Designing a minibinder for a macroglobulin domain-containing protein

A surface of strands and loops, where small polar side chains lie among aromatic and charged ones, poses a chemical problem: a binder must cover greasy patches while giving polar groups partners to replace the water they lose. The target here is a macroglobulin domain-containing protein from Ktedonobacterales, possibly just one domain of it. All structures and binding effects are computed, not measured, and may be mistaken.

Target sequence: MPEVPKYRCGAWTSTSAPGAYGSITIYAKLTKDVTGVSGAMAQAVIHFKDSDVTLDARPVSDAGGYVNFALPLQGRQPRLSAATIDINFSVQGQTVHCSQAFFTPQ

Starting binder: MSLSEEEIRREAREEARIISGFEKELERQADKYPDDPEKAAEVFKRLYREALGKLEGKKYERESFKNNPDFRFDHFLRKVEEKRKKQ

The 87-residue starting binder has no reliable modelled position on the target. Every substitution is in the binder, and each variant is built on the best design so far and compared with it.

Q: What does E15M do in helix 1, where the binder's E15 has no established contacts?

A: The predicted effect is negative. Trading a charge for a greasy side chain leaves the binder without a dependable placement, so contacts offer no explanation.

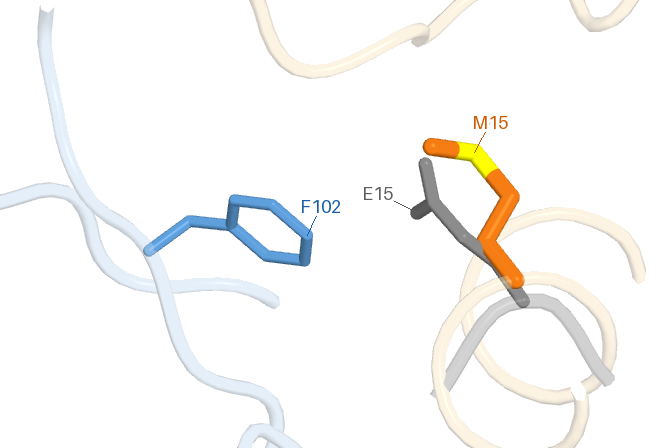
Close-up of E15M near target F102, with the old side chain gray, the new one orange and target residues blue. These views use one predicted model apiece and draw its polar contacts as dashes; the text follows the consensus of the predictions, so the two can differ.

Q: How does R9M/N68K/F71W fare, changing helix 1, a loop and helix 4, still without known contacts?

A: It is less likely to bind, by the model. Its placement remains uncertain, and the substitutions cannot be judged separately.

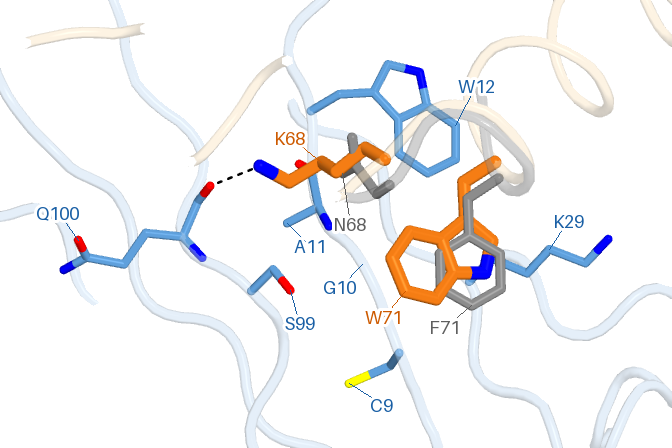
F71W and N68K with target residues including G10, W12, K29 and S99.

Q: D70N removes a negative charge from helix 4, with no partner yet established. What follows?

A: The substitution is predicted to be harmful. No trustworthy complex emerges to show why.

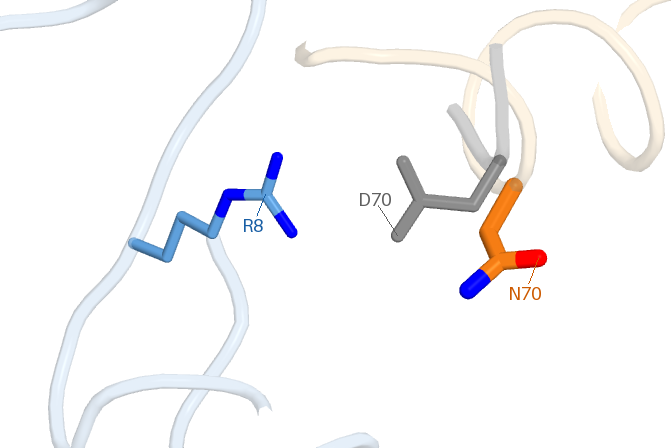
D70N and target R8.

Q: What about E23D/F65I, which shortens an acid in helix 1 and replaces a ring in helix 3, neither with defined contacts?

A: This variant is predicted to bind worse. It too lacks a settled position, leaving the cause unknown.

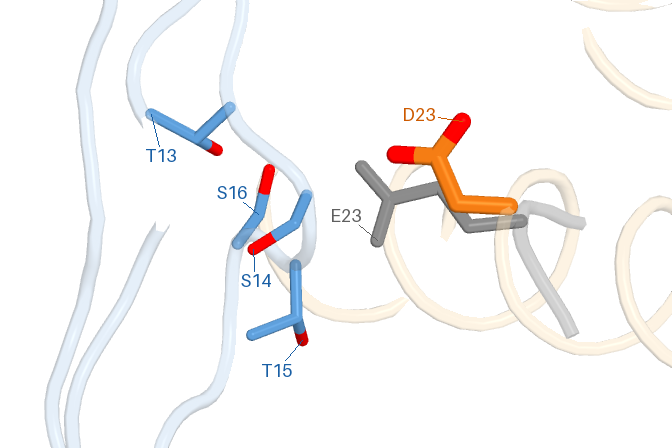
E23D beside target T13, S14, T15 and S16.

Q: What does I19N/F71L/D74E do, altering helices 1 and 4 while their contacts remain unknown?

A: The predicted effect is negative, again without a credible placement to interpret. The starting design stays the best so far.

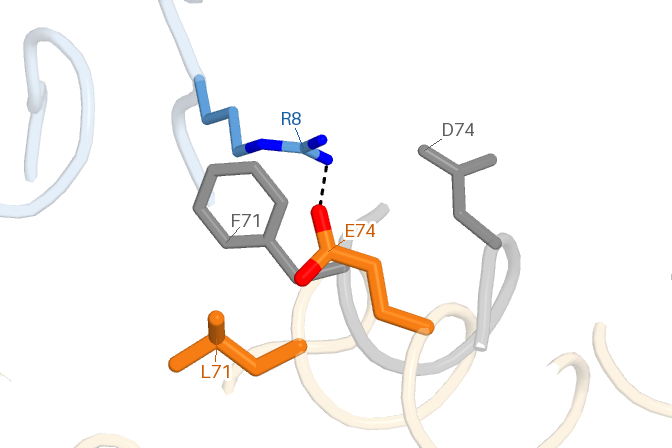
F71L and D74E with target R8, the old binder laid onto the new pose.

Q: R9E/A12L/R13A removes two arginines from helix 1 and enlarges an alanine, all without established partners. What is the result?

A: The variant is far more likely to bind, by the model, and all three substitutions are kept. The binder now has a defined position: its L12 rests on target A82, its A13 on target L80, and its E9 grazes target L80 and S81. A less bulky, less positive, greasier helix face plausibly suits this loop, though no single substitution can take the credit.

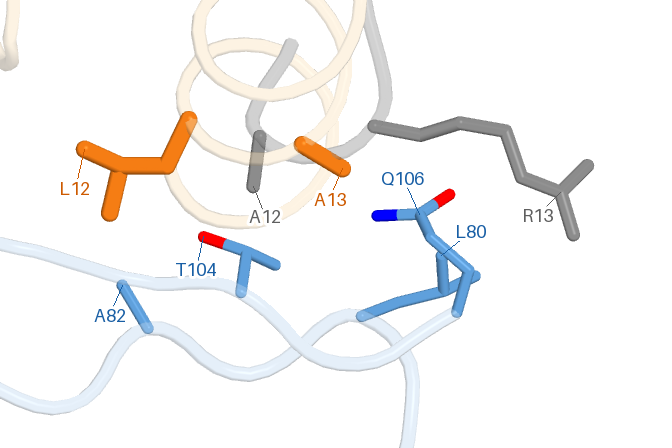
R13A and A12L with target L80, A82, T104 and Q106.

Q: The binder's loop residue N68 lies against target G10 and hydrogen-bonds to the backbone of target A11. What does N68Q do?

A: It is predicted to bind far better and is carried forward. Q68 hydrogen-bonds to the target's C9 backbone and to target S99, so the extra methylene may bring the amide to better-placed partners. Nearby, binder R62 replaces E61 and S64 against target F102, and binder N67 loses its backbone hydrogen bond to target R8.

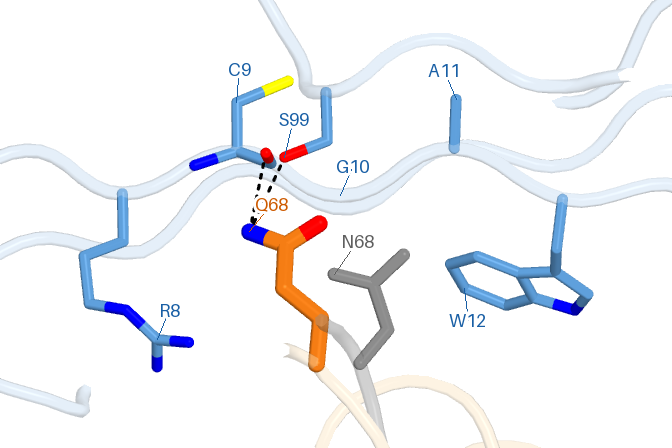
N68Q among target R8, C9, G10, A11, W12 and S99.

Q: Binder A13 now brushes target L80 and T104, while Q68 bonds to target C9 and S99. How does A13R/Q68D fare?

A: The predicted effect is strongly negative, and the defined placement disappears. Arginine may crowd the target loop, while aspartate is shorter than glutamine and cannot donate a side-chain hydrogen bond. Either or both could be responsible.

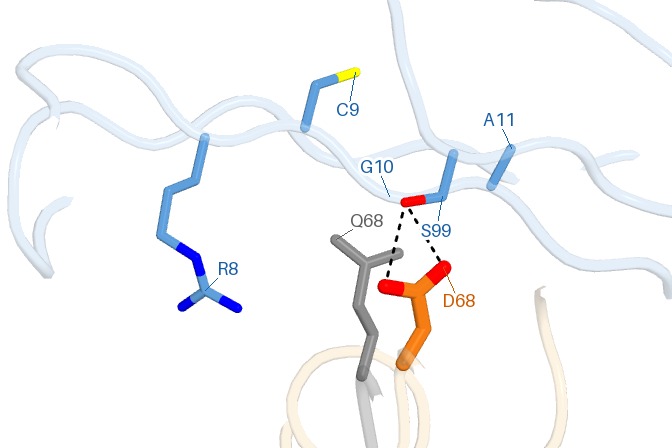
Q68D with target R8, C9, G10, A11 and S99.

Q: The binder's loop residue E61 has no consistent target contact. What does E61F bring?

A: It is predicted to be very harmful. F61 does reach target A82 and F102, but binder R62 loses target F102 and binder A16 loses target S16. The ring seems to gain its place by disturbing existing contacts.

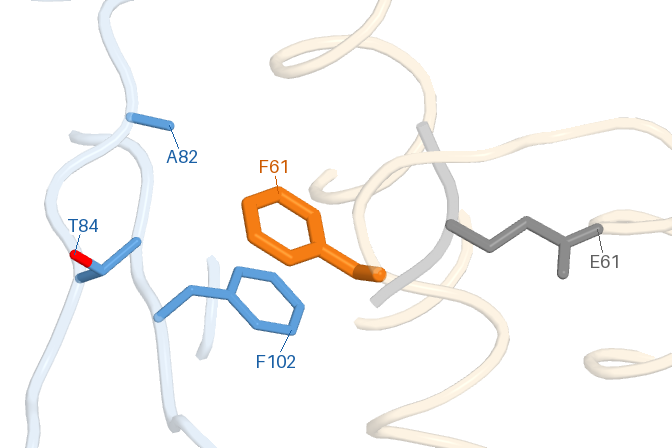
E61F with target A82, T84 and F102, the old binder laid onto the new pose.

Q: In helix 1, binder A16 touches target S16 and binder R17 touches target Q106. In helix 4, F71 covers target R8, C9, G10, W12 and K29. What does A16G/R17K/F71Y do?

A: The variant is much less likely to bind, by the model, and has no dependable position. Glycine may loosen the helix, lysine lacks arginine's flat guanidinium, and tyrosine adds a hydroxyl to a well-surrounded ring. This variant cannot separate those effects.

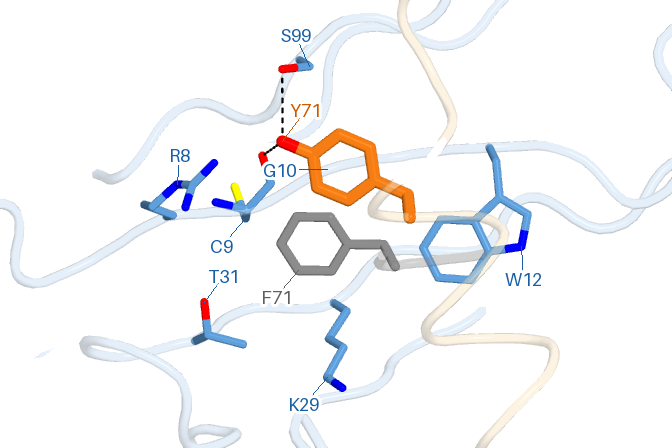
F71Y with target residues including G10, W12, K29 and T31.

Q: Binder D74 in helix 4 forms a salt bridge with target K29. What happens with D74E?

A: It is predicted to bind worse. The salt bridge survives, binder F71 gains target T31, and binder N67 regains its backbone bond to target R8. These contacts do not explain the decline, though a longer, more flexible acid may cost more to hold still.

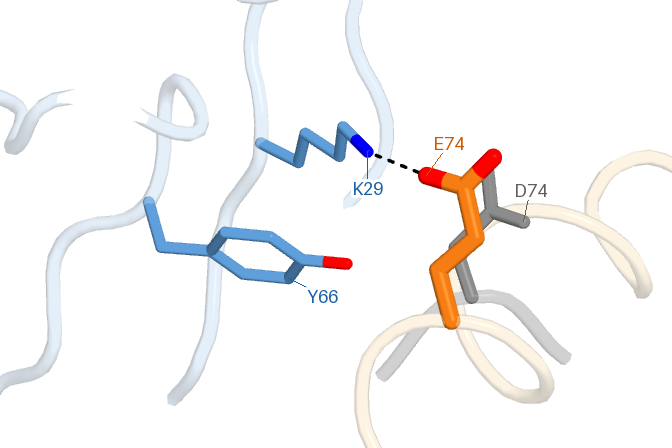
D74E with target K29 and Y66.

Q: Neither P69 nor K85, in the binder's helix 4, touches the target consistently. What is the effect of P69G/K85A?

A: The pair is predicted to be harmful. Neither new residue engages the target, but binder S20 loses its hydrogen bond to target T15, and E61 replaces R62 against target F102. Binder E9 and N67 gain contacts with target S81 and R8, respectively. Glycine may make this end of the helix too mobile, but it is not tested alone.

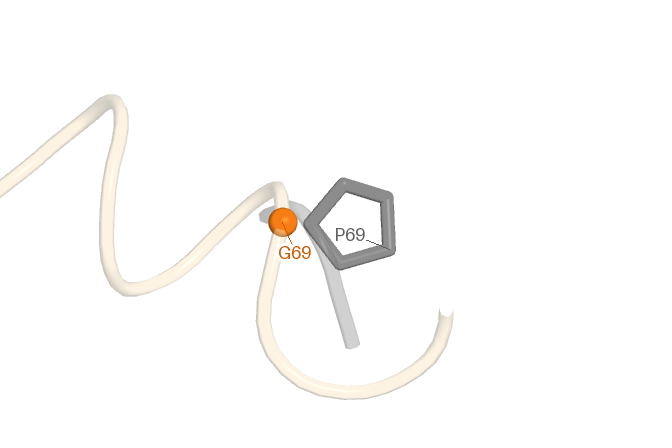
P69G, with no target residue close enough to draw.

Q: Binder L77 and E81, also in helix 4, likewise lack lasting target contacts. How does L77M/E81R fare?

A: The predicted effect is positive, and both substitutions are kept. Neither new side chain holds the target, yet binder F65 now meets target F102 and the backbone of binder D74 hydrogen-bonds to target Y66. The benefit is probably indirect, perhaps through how the helices sit together.

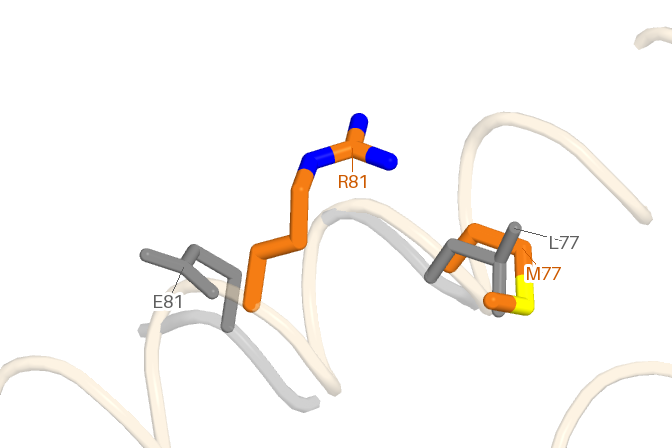
L77M and E81R, with no target residue close enough to draw.

Q: Binder F71 still lies across target R8, C9, G10, W12 and K29. What does F71Y do alone?

A: It is predicted to bind far worse. The ring keeps its other partners but leaves target R8, and binder D70 loses its salt bridge to that arginine. Binder E23 also loses its packing on target S16, and binder S64 its bond to the target's Q100 backbone. Accommodating the hydroxyl may shift the whole binder, which could also help explain the result for A16G/R17K/F71Y.

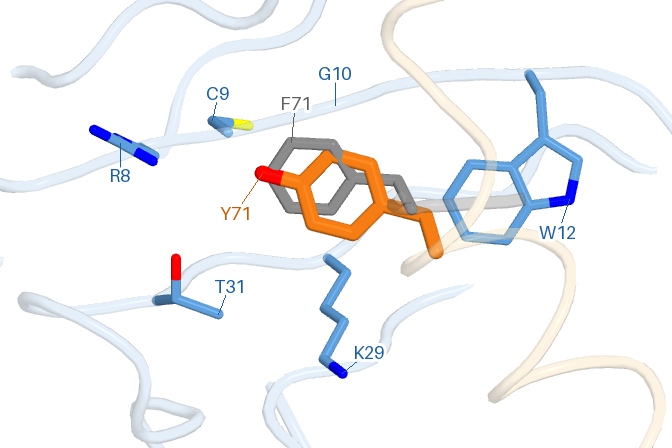
F71Y against target R8, C9, G10, W12, K29 and T31.

Q: Binder A13 in helix 1 rests on target L80. What comes of A13L?

A: The predicted effect is strongly negative. L13 still touches target L80, but binder E9 loses a hydrogen bond to the target's A82 backbone, and binder F65 leaves target F102. Space here appears tight, consistent with the poor predictions for designs carrying arginine at this position.

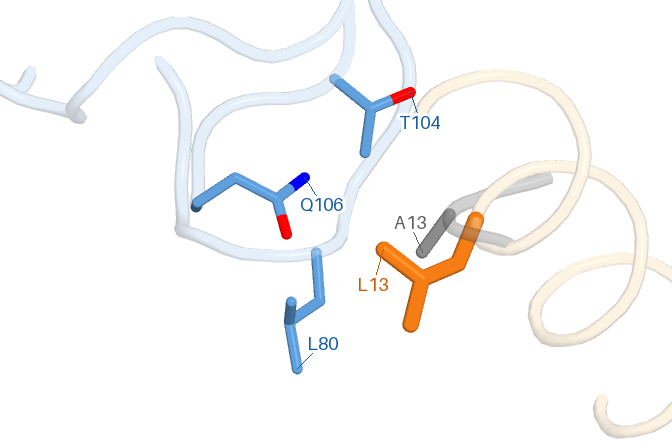
A13L with target L80, T104 and Q106.

Q: Binder I19 in helix 1 contacts target S16 and F102. How does its isomer fare in I19L?

A: The variant is less likely to bind, by the model. L19 keeps target F102 but loses target S16. Binder F71 gains target T31, while binder E9 and F65 lose their holds on target A82 and F102. Isoleucine's branch near the backbone probably fits this spot better.

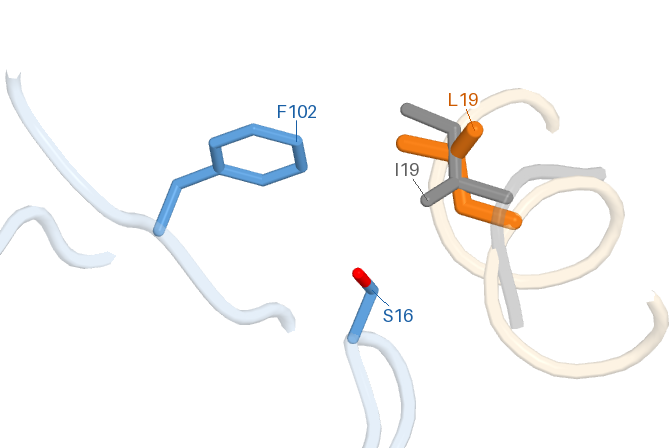
I19L with target S16 and F102.

Q: Binder L12 sits on target A82, and binder I19 on target S16 and F102. What does L12F/I19T do?

A: It is predicted to be very harmful, leaving no reliable placement. Phenylalanine may be too bulky at position 12, and threonine, though branched like isoleucine, too small and polar at 19. Their shares are unknown.

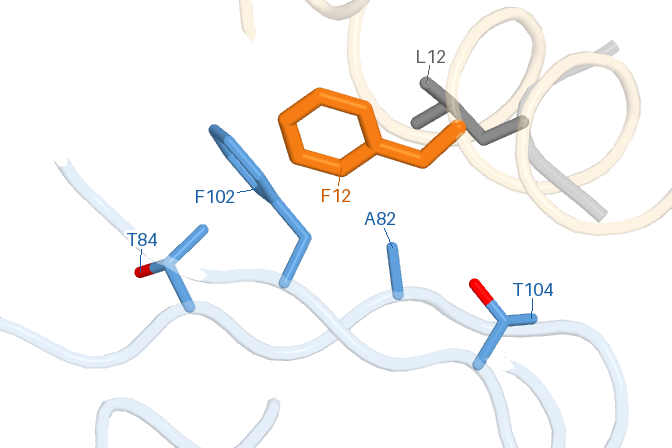
L12F with target A82, T84, F102 and T104.

Q: The binder's loop residue R62 leans on target F102, and K79 in helix 4 skims target Y27. What does R62H/K79Q do?

A: The pair is predicted to bind worse. H62 retains target F102, while Q79 has no persistent partner. Binder E9, F65 and D74 lose their contacts with target A82, F102 and Y66, respectively. Shortening these side chains or removing their charge may alter how the binder sits.

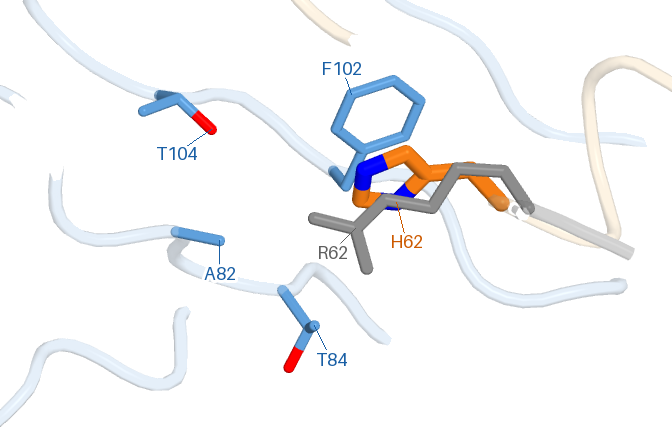
R62H with target A82, T84, F102 and T104.

The best design overall carries R9E/A12L/R13A/N68Q/L77M/E81R. It is predicted to bind far better than the start, with a confidently modelled interface.

Final binder: MSLSEEEIERELAEEARIISGFEKELERQADKYPDDPEKAAEVFKRLYREALGKLEGKKYERESFKNQPDFRFDHFMRKVREKRKKQ

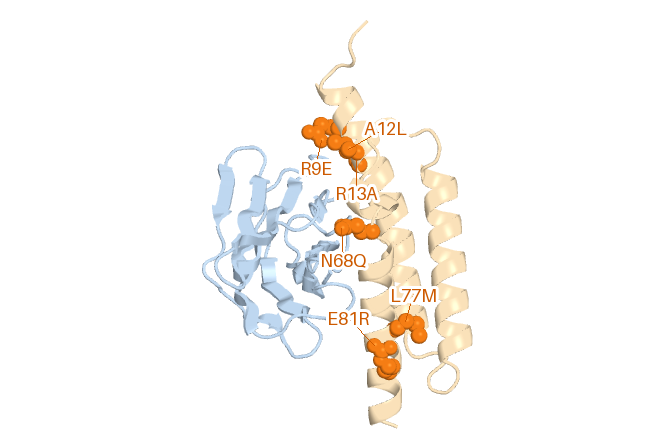
The final complex, with the target pale blue, the binder pale orange and side chains that differ from the start as orange spheres.

Along helix 1, the predictions favor a close-fitting face: leucine at 12 on target A82, a small alanine at 13 on target L80, and isoleucine at 19 against target S16 and F102. Polar residues surround it, with binder E9 bonding to the target's A82 backbone, R17 to target Q106, S20 to target T15 and E23 to target S16. Binder R62 and F65 also cover target F102.

On the target's strands, the predictions favor phenylalanine at binder 71, lying over target G10 and W12, and the long, neutral amide of Q68 reaching target S99. Binder D70 and D74 pair with target R8 and K29. Binder R72 and H75 contact target W12, and binder R78 pairs with target D62 and leans on target Y66, although these three binder positions are never varied.

The predictions argue most clearly against bulk at binder 13, a hydroxyl on the ring at 71 and an added ring at 61. Even the conservative I19L and D74E are unfavorable, so this target appears to want side chains of the proper length and shape, whose contacts leave their neighbors' contacts intact.